Engineer: The target is a translational machinery protein from Collimonas, possibly just one domain of it: MSFNHIVVWLDHAEAHIIAFSPDAAAHETIKIHSRHVNPYASEMHSRIPDAVEQAPYFDAIANALPQTLQILIVGPGLEKMAFIKHLLRHKHQLAEKIVGVETVGHPGDPQLLAFARKYFLKADFLL

The starting binder is a nanobody, numbered sequentially along its chain: EVQLVESGGGLVQAGGSLRLSCVASGINIGNHMLAWYRQPPGNERDWVATILRGYTFYADSVKGRFTVSRDNAKNTLYLQMNSLEPEDTATYYCWDYNSKIWGQGTLVTVSS

The two are predicted to dock like this:
Amino acid sequence: MSFNHIVVWLDHAEAHIIAFSPDAAAHETIKIHSRHVNPYASEMHSRIPDAVEQAPYFDAIANALPQTLQILIVGPGLEKMAFIKHLLRHKHQLAEKIVGVETVGHPGDPQLLAFARKYFLKADFLL
Amino acid sequence: EVQLVESGGGLVQAGGSLRLSCVASGINIGNHMLAWYRQPPGNERDWVATILRGYTFYADSVKGRFTVSRDNAKNTLYLQMNSLEPEDTATYYCWDYNSKIWGQGTLVTVSS
């Protein structure tokens, strides 16, 4: 399945992926939980470097992305930048599709989709 | 018209330095995600460096030697290249992720 746009919201614990196209009401929502895919999630007392600890989580997010043209990455903390760095280093073809990053709180999925539709409306005009 | 124009390339000896510029016109790039790529002769285009807001990211092959920066007042992206090696020989392109526009490229040749 192919969509024109994706928004990825993430923090340290979970990611919400919404894929959509500007001219269609249909969209796809995928959730990734770090504790379900990250072998380091149960190591509460261990200080493993963040890049190594987060890699299985970031790989799970990247592998779940539907085919698309443009990706917006958002979130409240530092994980959005760590994820972008992961893509730049390891998932080059996905990284080429990133069009921006925004700091947002923790919206519900309908509010996240609405935010993304508004963002990409402006981005599409610039293109 | 929206354009990205690279400059600053040339011939330099190994160990030398160059500073590349990418001037944007027709758009304001101050909030854009921007990158440098390079295409060695006969090879595919490779990612070099990216700047996003105040964050910078580098390919392992250039980390510590190259610095990406931007001057919003001049609407210009820069790549400072130090300790150049013959393997850095390539045509260097700037890329704007937001507008999906490439520059035309500037050739860097590093002689041994």

Where is the site?

Analyst: It spans the target's helical residues from Met81 to Glu96, a loop and strand from Ile98 to Glu102, and the C-terminal stretch from Tyr119 to Leu127. Every structure and outcome here comes from computational prediction, and none is an experimental measurement. The starting nanobody has no reliable pose.

Engineer: What does Tyr55Val + Lys100Gly do, in the binder's CDR2 and CDR3 loops?

Analyst: Predicted binding is weaker. The pair removes an aromatic ring and a positive charge, but neither design docks convincingly, so contacts offer no explanation.

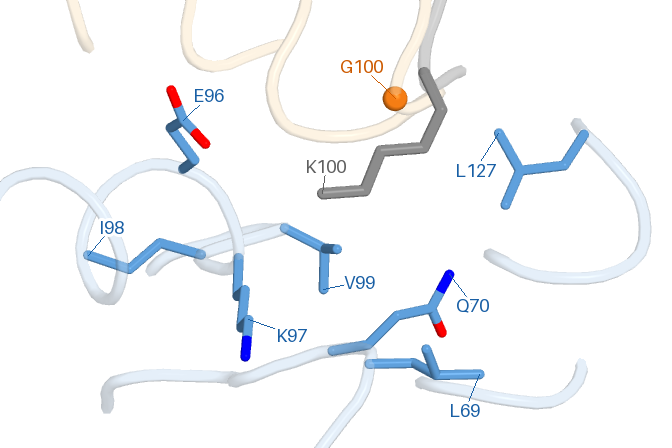
Lys100Gly near target Glu96, Lys97 and Ile98, with the old side chain gray, the new one orange and target residues blue. Dashes in these pictures mark polar contacts in a single prediction; the text counts only contacts that most of the models share.

Engineer: And Leu52Met + Tyr55Arg, both in CDR2?

Analyst: That is computed to be unfavorable. With these long, flexible side chains, the binder's placement is still uncertain.

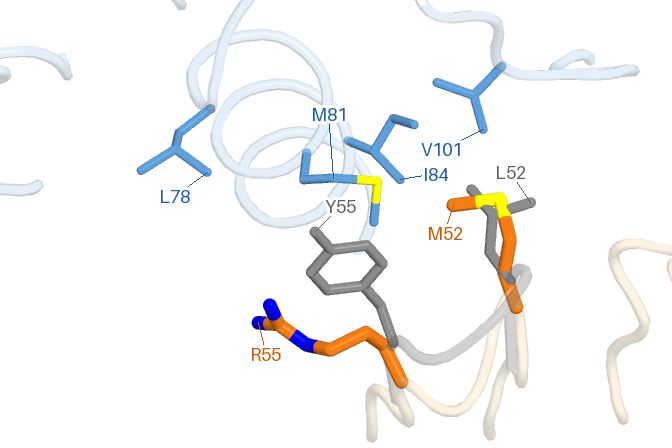
Leu52Met + Tyr55Arg near target Met81, Ile84 and Val101.

Engineer: How about Tyr55Asn + Tyr97Leu?

Analyst: Predicted binding is weaker than for the start. CDR2 and CDR3 each lose a tyrosine, and there is no dependable interface to interpret.

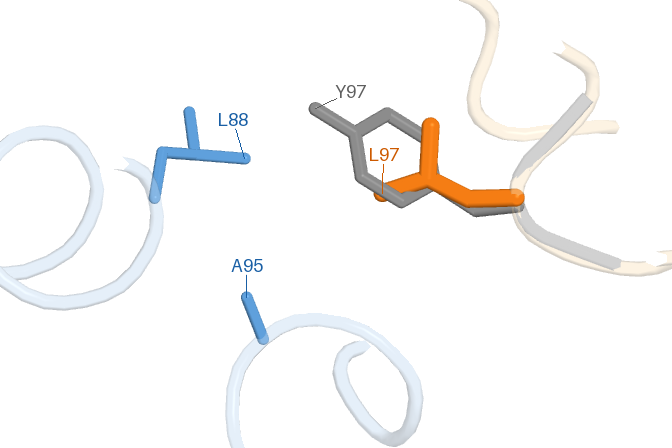
Tyr97Leu in overlaid designs, near target Leu88 and Ala95.

Engineer: What about Phe57Tyr alone, in CDR2?

Analyst: The added hydroxyl is computed to be unfavorable. The pose stays unresolved, and the start remains the running best.

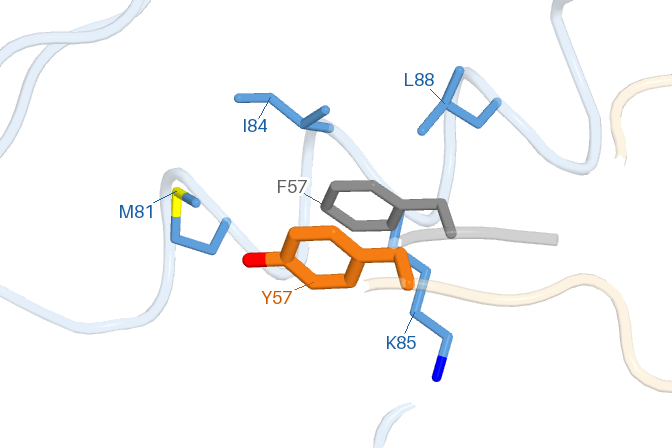
Phe57Tyr near target Met81, Lys85 and Leu88.

Engineer: What comes of Tyr55Asp + Asn98Arg?

Analyst: Predicted binding is stronger, and this becomes the running best. A credible pose appears, with binder Asp55 grazing target Met81 and binder Arg98 lightly touching target Val99, Tyr119, Leu126 and Leu127. Arginine's reach may help, but the two replacements cannot be separated.

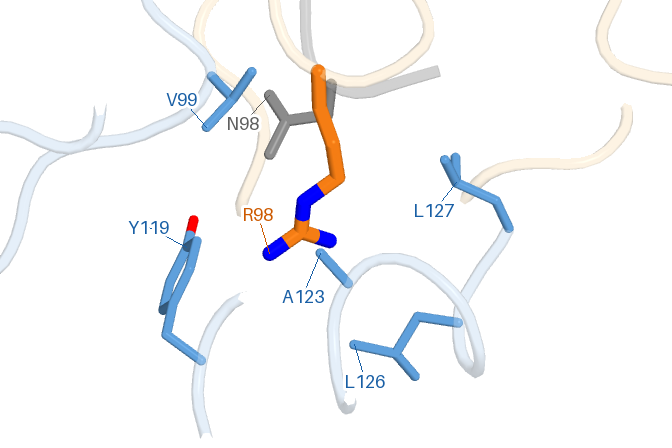
Asn98Arg near target Val99, Tyr119, Leu126 and Leu127.

Engineer: On that design, what does Gly54Ser do in CDR2?

Analyst: It is computed to be neutral and is not kept. Neither residue makes lasting contact with the target.

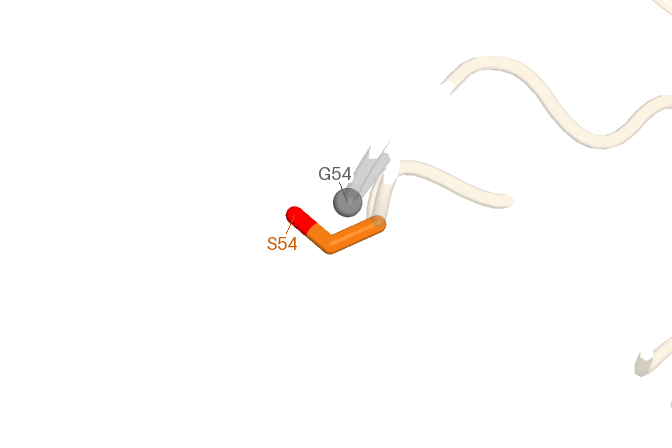
Gly54Ser, with no target residue close enough to draw.

Engineer: And Thr50Glu + Arg98Leu?

Analyst: Predicted binding is much weaker. Binder Thr50 in CDR2 rests against target Leu88 and Arg98 brushes the C-terminal stretch, but the variant has no settled pose. A charge beside leucine could be costly, as could losing the arginine.

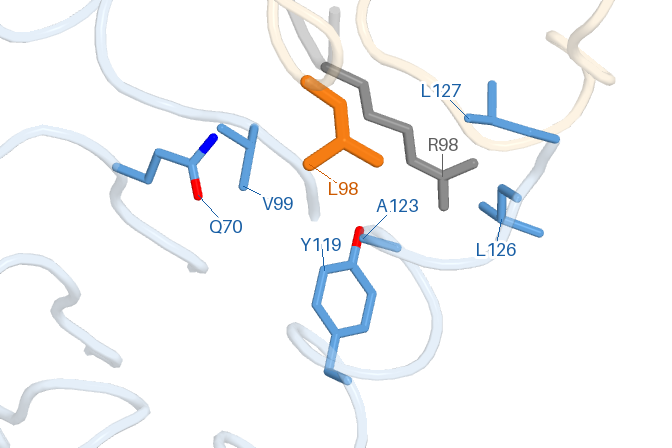
Arg98Leu near target Val99, Tyr119 and Leu126.

Engineer: How does Lys100Arg fare?

Analyst: Predicted binding is about the same, so the lysine stays. Binder Lys100 hydrogen-bonds to the backbone of target Glu96, Lys97 and Ile98. Arginine keeps the Glu96 bond and leans on target Gln70, apparently an even trade.

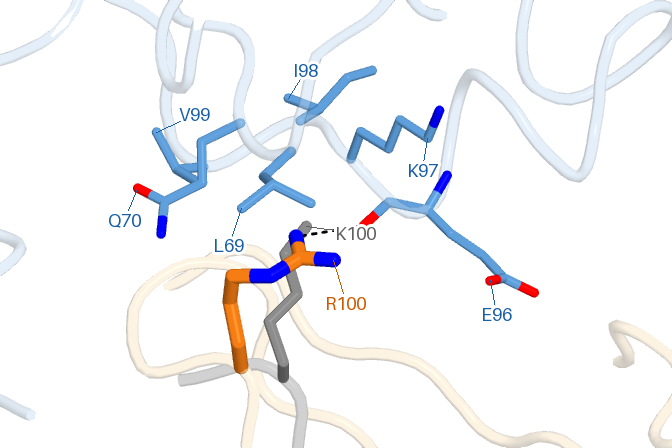
Lys100Arg near target Gln70, Glu96, Lys97 and Ile98.

Engineer: What about Arg53Tyr + Ser99Asn, in CDR2 and CDR3?

Analyst: The pair is computed to make little difference and is not adopted. Binder Arg53 bonds to the backbone of target Val101 and forms a salt bridge with Glu102, while tyrosine makes no stable contact. Binder Lys100 also loses its bond to target Ile98, and either residue at binder position 99 only skims target Leu127. The contacts do not explain why these losses are tolerated.

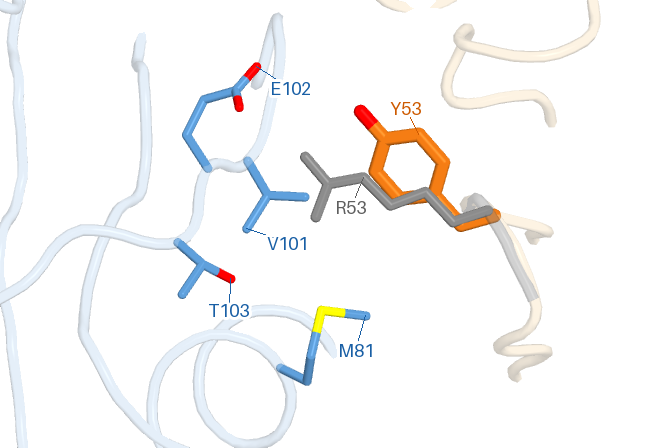
Arg53Tyr near target Val101, Glu102 and Thr103.

Engineer: And Arg53Glu + Asp55Leu?

Analyst: That is computed to be unfavorable. Binder Leu55 sits more closely against target Met81, but Glu53 loses the arginine's bonds, and framework Trp47 leaves target His92. Since the tyrosine variant tolerates losing the salt bridge, repulsion from target Glu102 is a possible cause, though Leu55 may contribute.

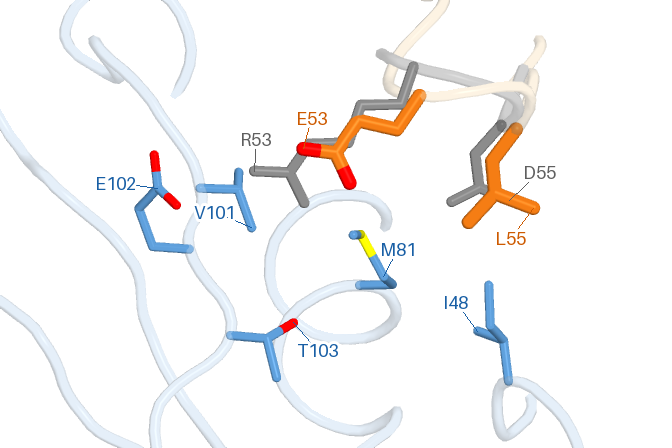
Arg53Glu + Asp55Leu near target Met81, Val101 and Glu102.

Engineer: What happens with Leu52Val by itself?

Analyst: Predicted binding is much stronger, making this the running best. The binder's leucine contacts target Met81 and Val101, whereas valine touches just Met81. Binder Arg53 swaps its Val101 bond for one to target Thr103, Arg98 settles against target Tyr119, and Trp47 parts from target His92. The shorter hydrophobic side chain may let the loops seat better.

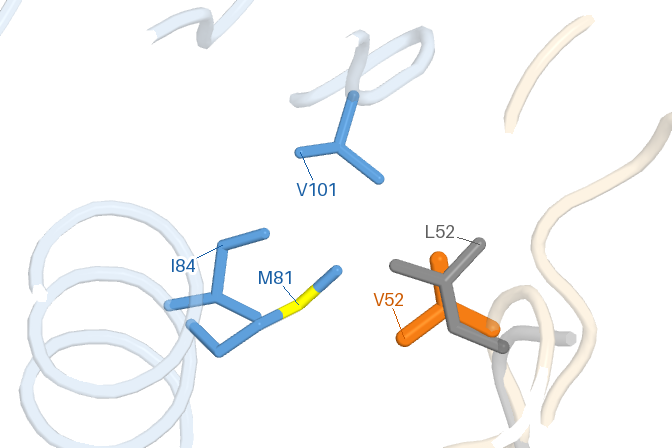
Leu52Val near target Met81, Ile84 and Val101.

Engineer: From there, what does Arg53Gly do?

Analyst: It is computed to be unfavorable. The hydrogen bond to target Thr103 goes, and glycine has no contact to replace it. That bond may matter in this pose, or glycine may loosen CDR2 in a way tyrosine would not.

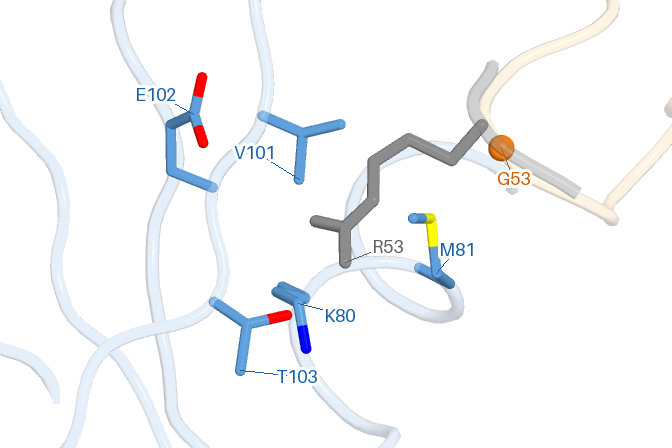
Arg53Gly near target Val101, Glu102 and Thr103.

Engineer: How about Thr50Ile + Tyr97Leu?

Analyst: Predicted binding is far weaker. Binder Thr50 lies against target Leu88 and Tyr97 against target Ile98, but the variant cannot be placed reliably. Both new side chains are hydrophobic, which suggests that shape or a hydroxyl matters at one position or both.

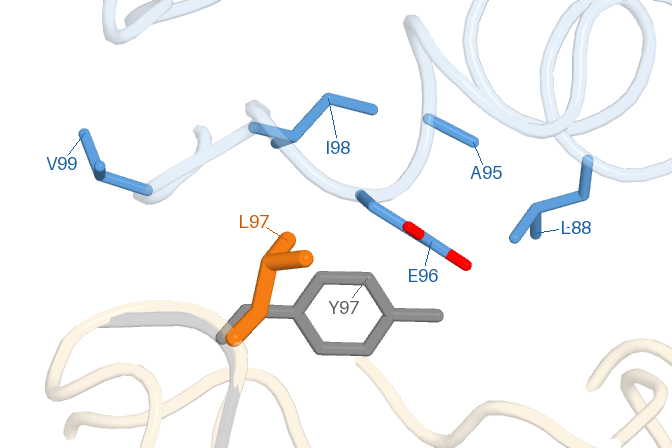
Tyr97Leu in overlaid designs, near target Leu88, Glu96 and Ile98.

Engineer: And Gly26Asp in CDR1, as Gly26Asp + Arg98Glu?

Analyst: This is computed to be strongly unfavorable. Binder Arg98 lies on target Tyr119 and forms a salt bridge with Asp124, while glutamate merely brushes Val99, Gly100 and Tyr119. Binder position 26 has no lasting contact either way, so the charge reversal is the likelier cause, although it is not isolated.

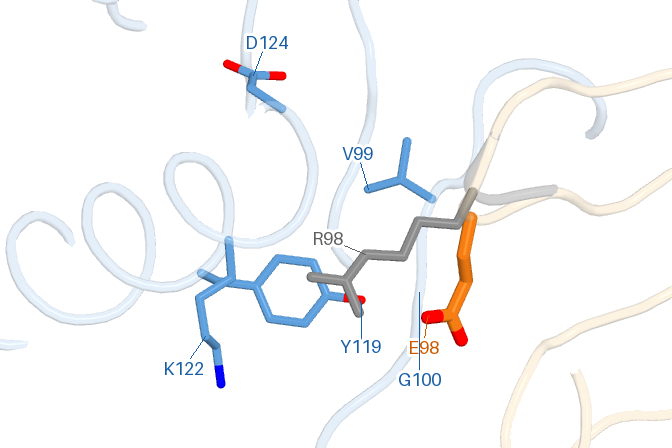
Arg98Glu near target Val99, Tyr119 and Asp124.

Engineer: What of Val52Ala + Tyr97Gln?

Analyst: Predicted binding is much weaker, and the pose becomes uncertain. Binder Val52 covers target Met81, and Tyr97 meets target Ile98. Alanine may be too small, or glutamine a poor substitute for the ring.

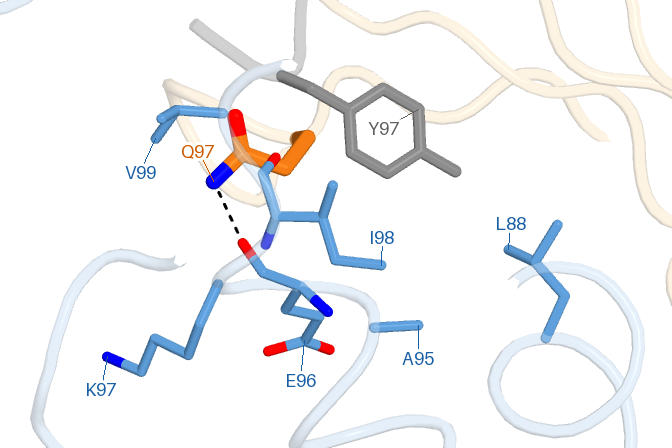
Tyr97Gln near target Leu88, Glu96 and Ile98.

Engineer: What does Gly54Ser + Lys100Asn give?

Analyst: It is computed to be favorable and becomes the running best. Neither new residue holds on to the target, and binder Lys100's bonds to the backbone of target Glu96 and Ile98 disappear. Binder Tyr97 also leaves target Ile98, and Arg98 leaves Tyr119. In exchange, framework Tyr37 hydrogen-bonds to target His92 and Glu96, and Trp47 returns to His92. Gly54Ser alone is neutral on an earlier design, which hints that Asn100 permits this shift without proving it.

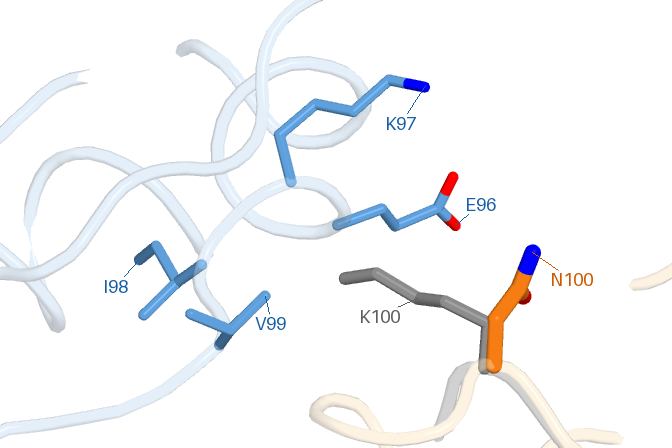
Lys100Asn near target Glu96, Lys97 and Ile98.

Engineer: And Tyr97Gly + Arg98Glu on top of that?

Analyst: Predicted binding is far weaker, with no trustworthy pose. In the running best, binder Tyr97 rests on target Glu96, while Arg98 bonds to the backbone of target Val99 and Phe125. Glycine has no side chain for packing and glutamate cannot donate those bonds, so either could be responsible.

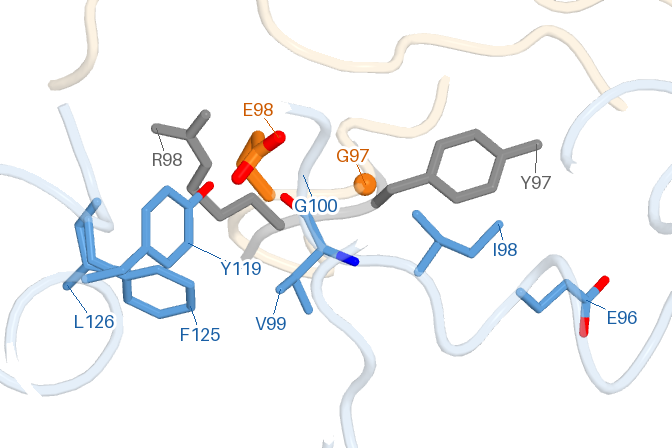
Tyr97Gly + Arg98Glu in overlaid designs, near target Glu96, Val99 and Phe125.

Engineer: Which design is best overall?

Analyst: It carries Leu52Val + Gly54Ser + Tyr55Asp + Asn98Arg + Lys100Asn, with a confidently modelled interface and much stronger predicted binding than the start: EVQLVESGGGLVQAGGSLRLSCVASGINIGNHMLAWYRQPPGNERDWVATIVRSDTFYADSVKGRFTVSRDNAKNTLYLQMNSLEPEDTATYYCWDYRSNIWGQGTLVTVSS

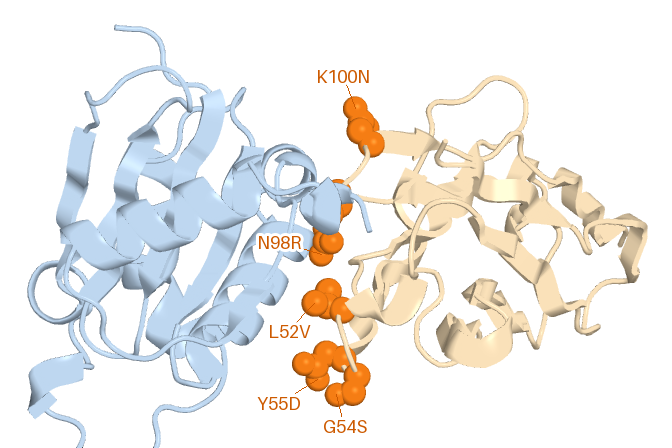
The whole final complex, with the target pale blue, the binder pale orange and changed side chains as orange spheres.

Engineer: So what does this target want from a binder?

Analyst: The predictions favor close packing on target Met81 and Leu88, supplied by binder Trp47, Thr50, Val52, Asp55 and Phe57. Valine over leucine at position 52 is the clearest single gain. Polar partners lie alongside: binder Tyr37 bonds to target His92 and Glu96, and binder Asp60 pairs with target Arg89. The binder's aromatic Trp95 and Tyr97 cover target Glu96, and Met33 meets target Ile98.

At the target's C-terminal end, the predictions favor hydrogen bonds to the backbone, from binder Arg98 to Phe125 and nearby Val99, and from binder Asn28 and His32 to Leu127. Binder position 100 needs no direct contact.

They disfavor glycine at binder position 53. Variants that put glutamate at 53 or 98, or replace Thr50 or Tyr97, also fare worse, though each carries another replacement that may share the blame.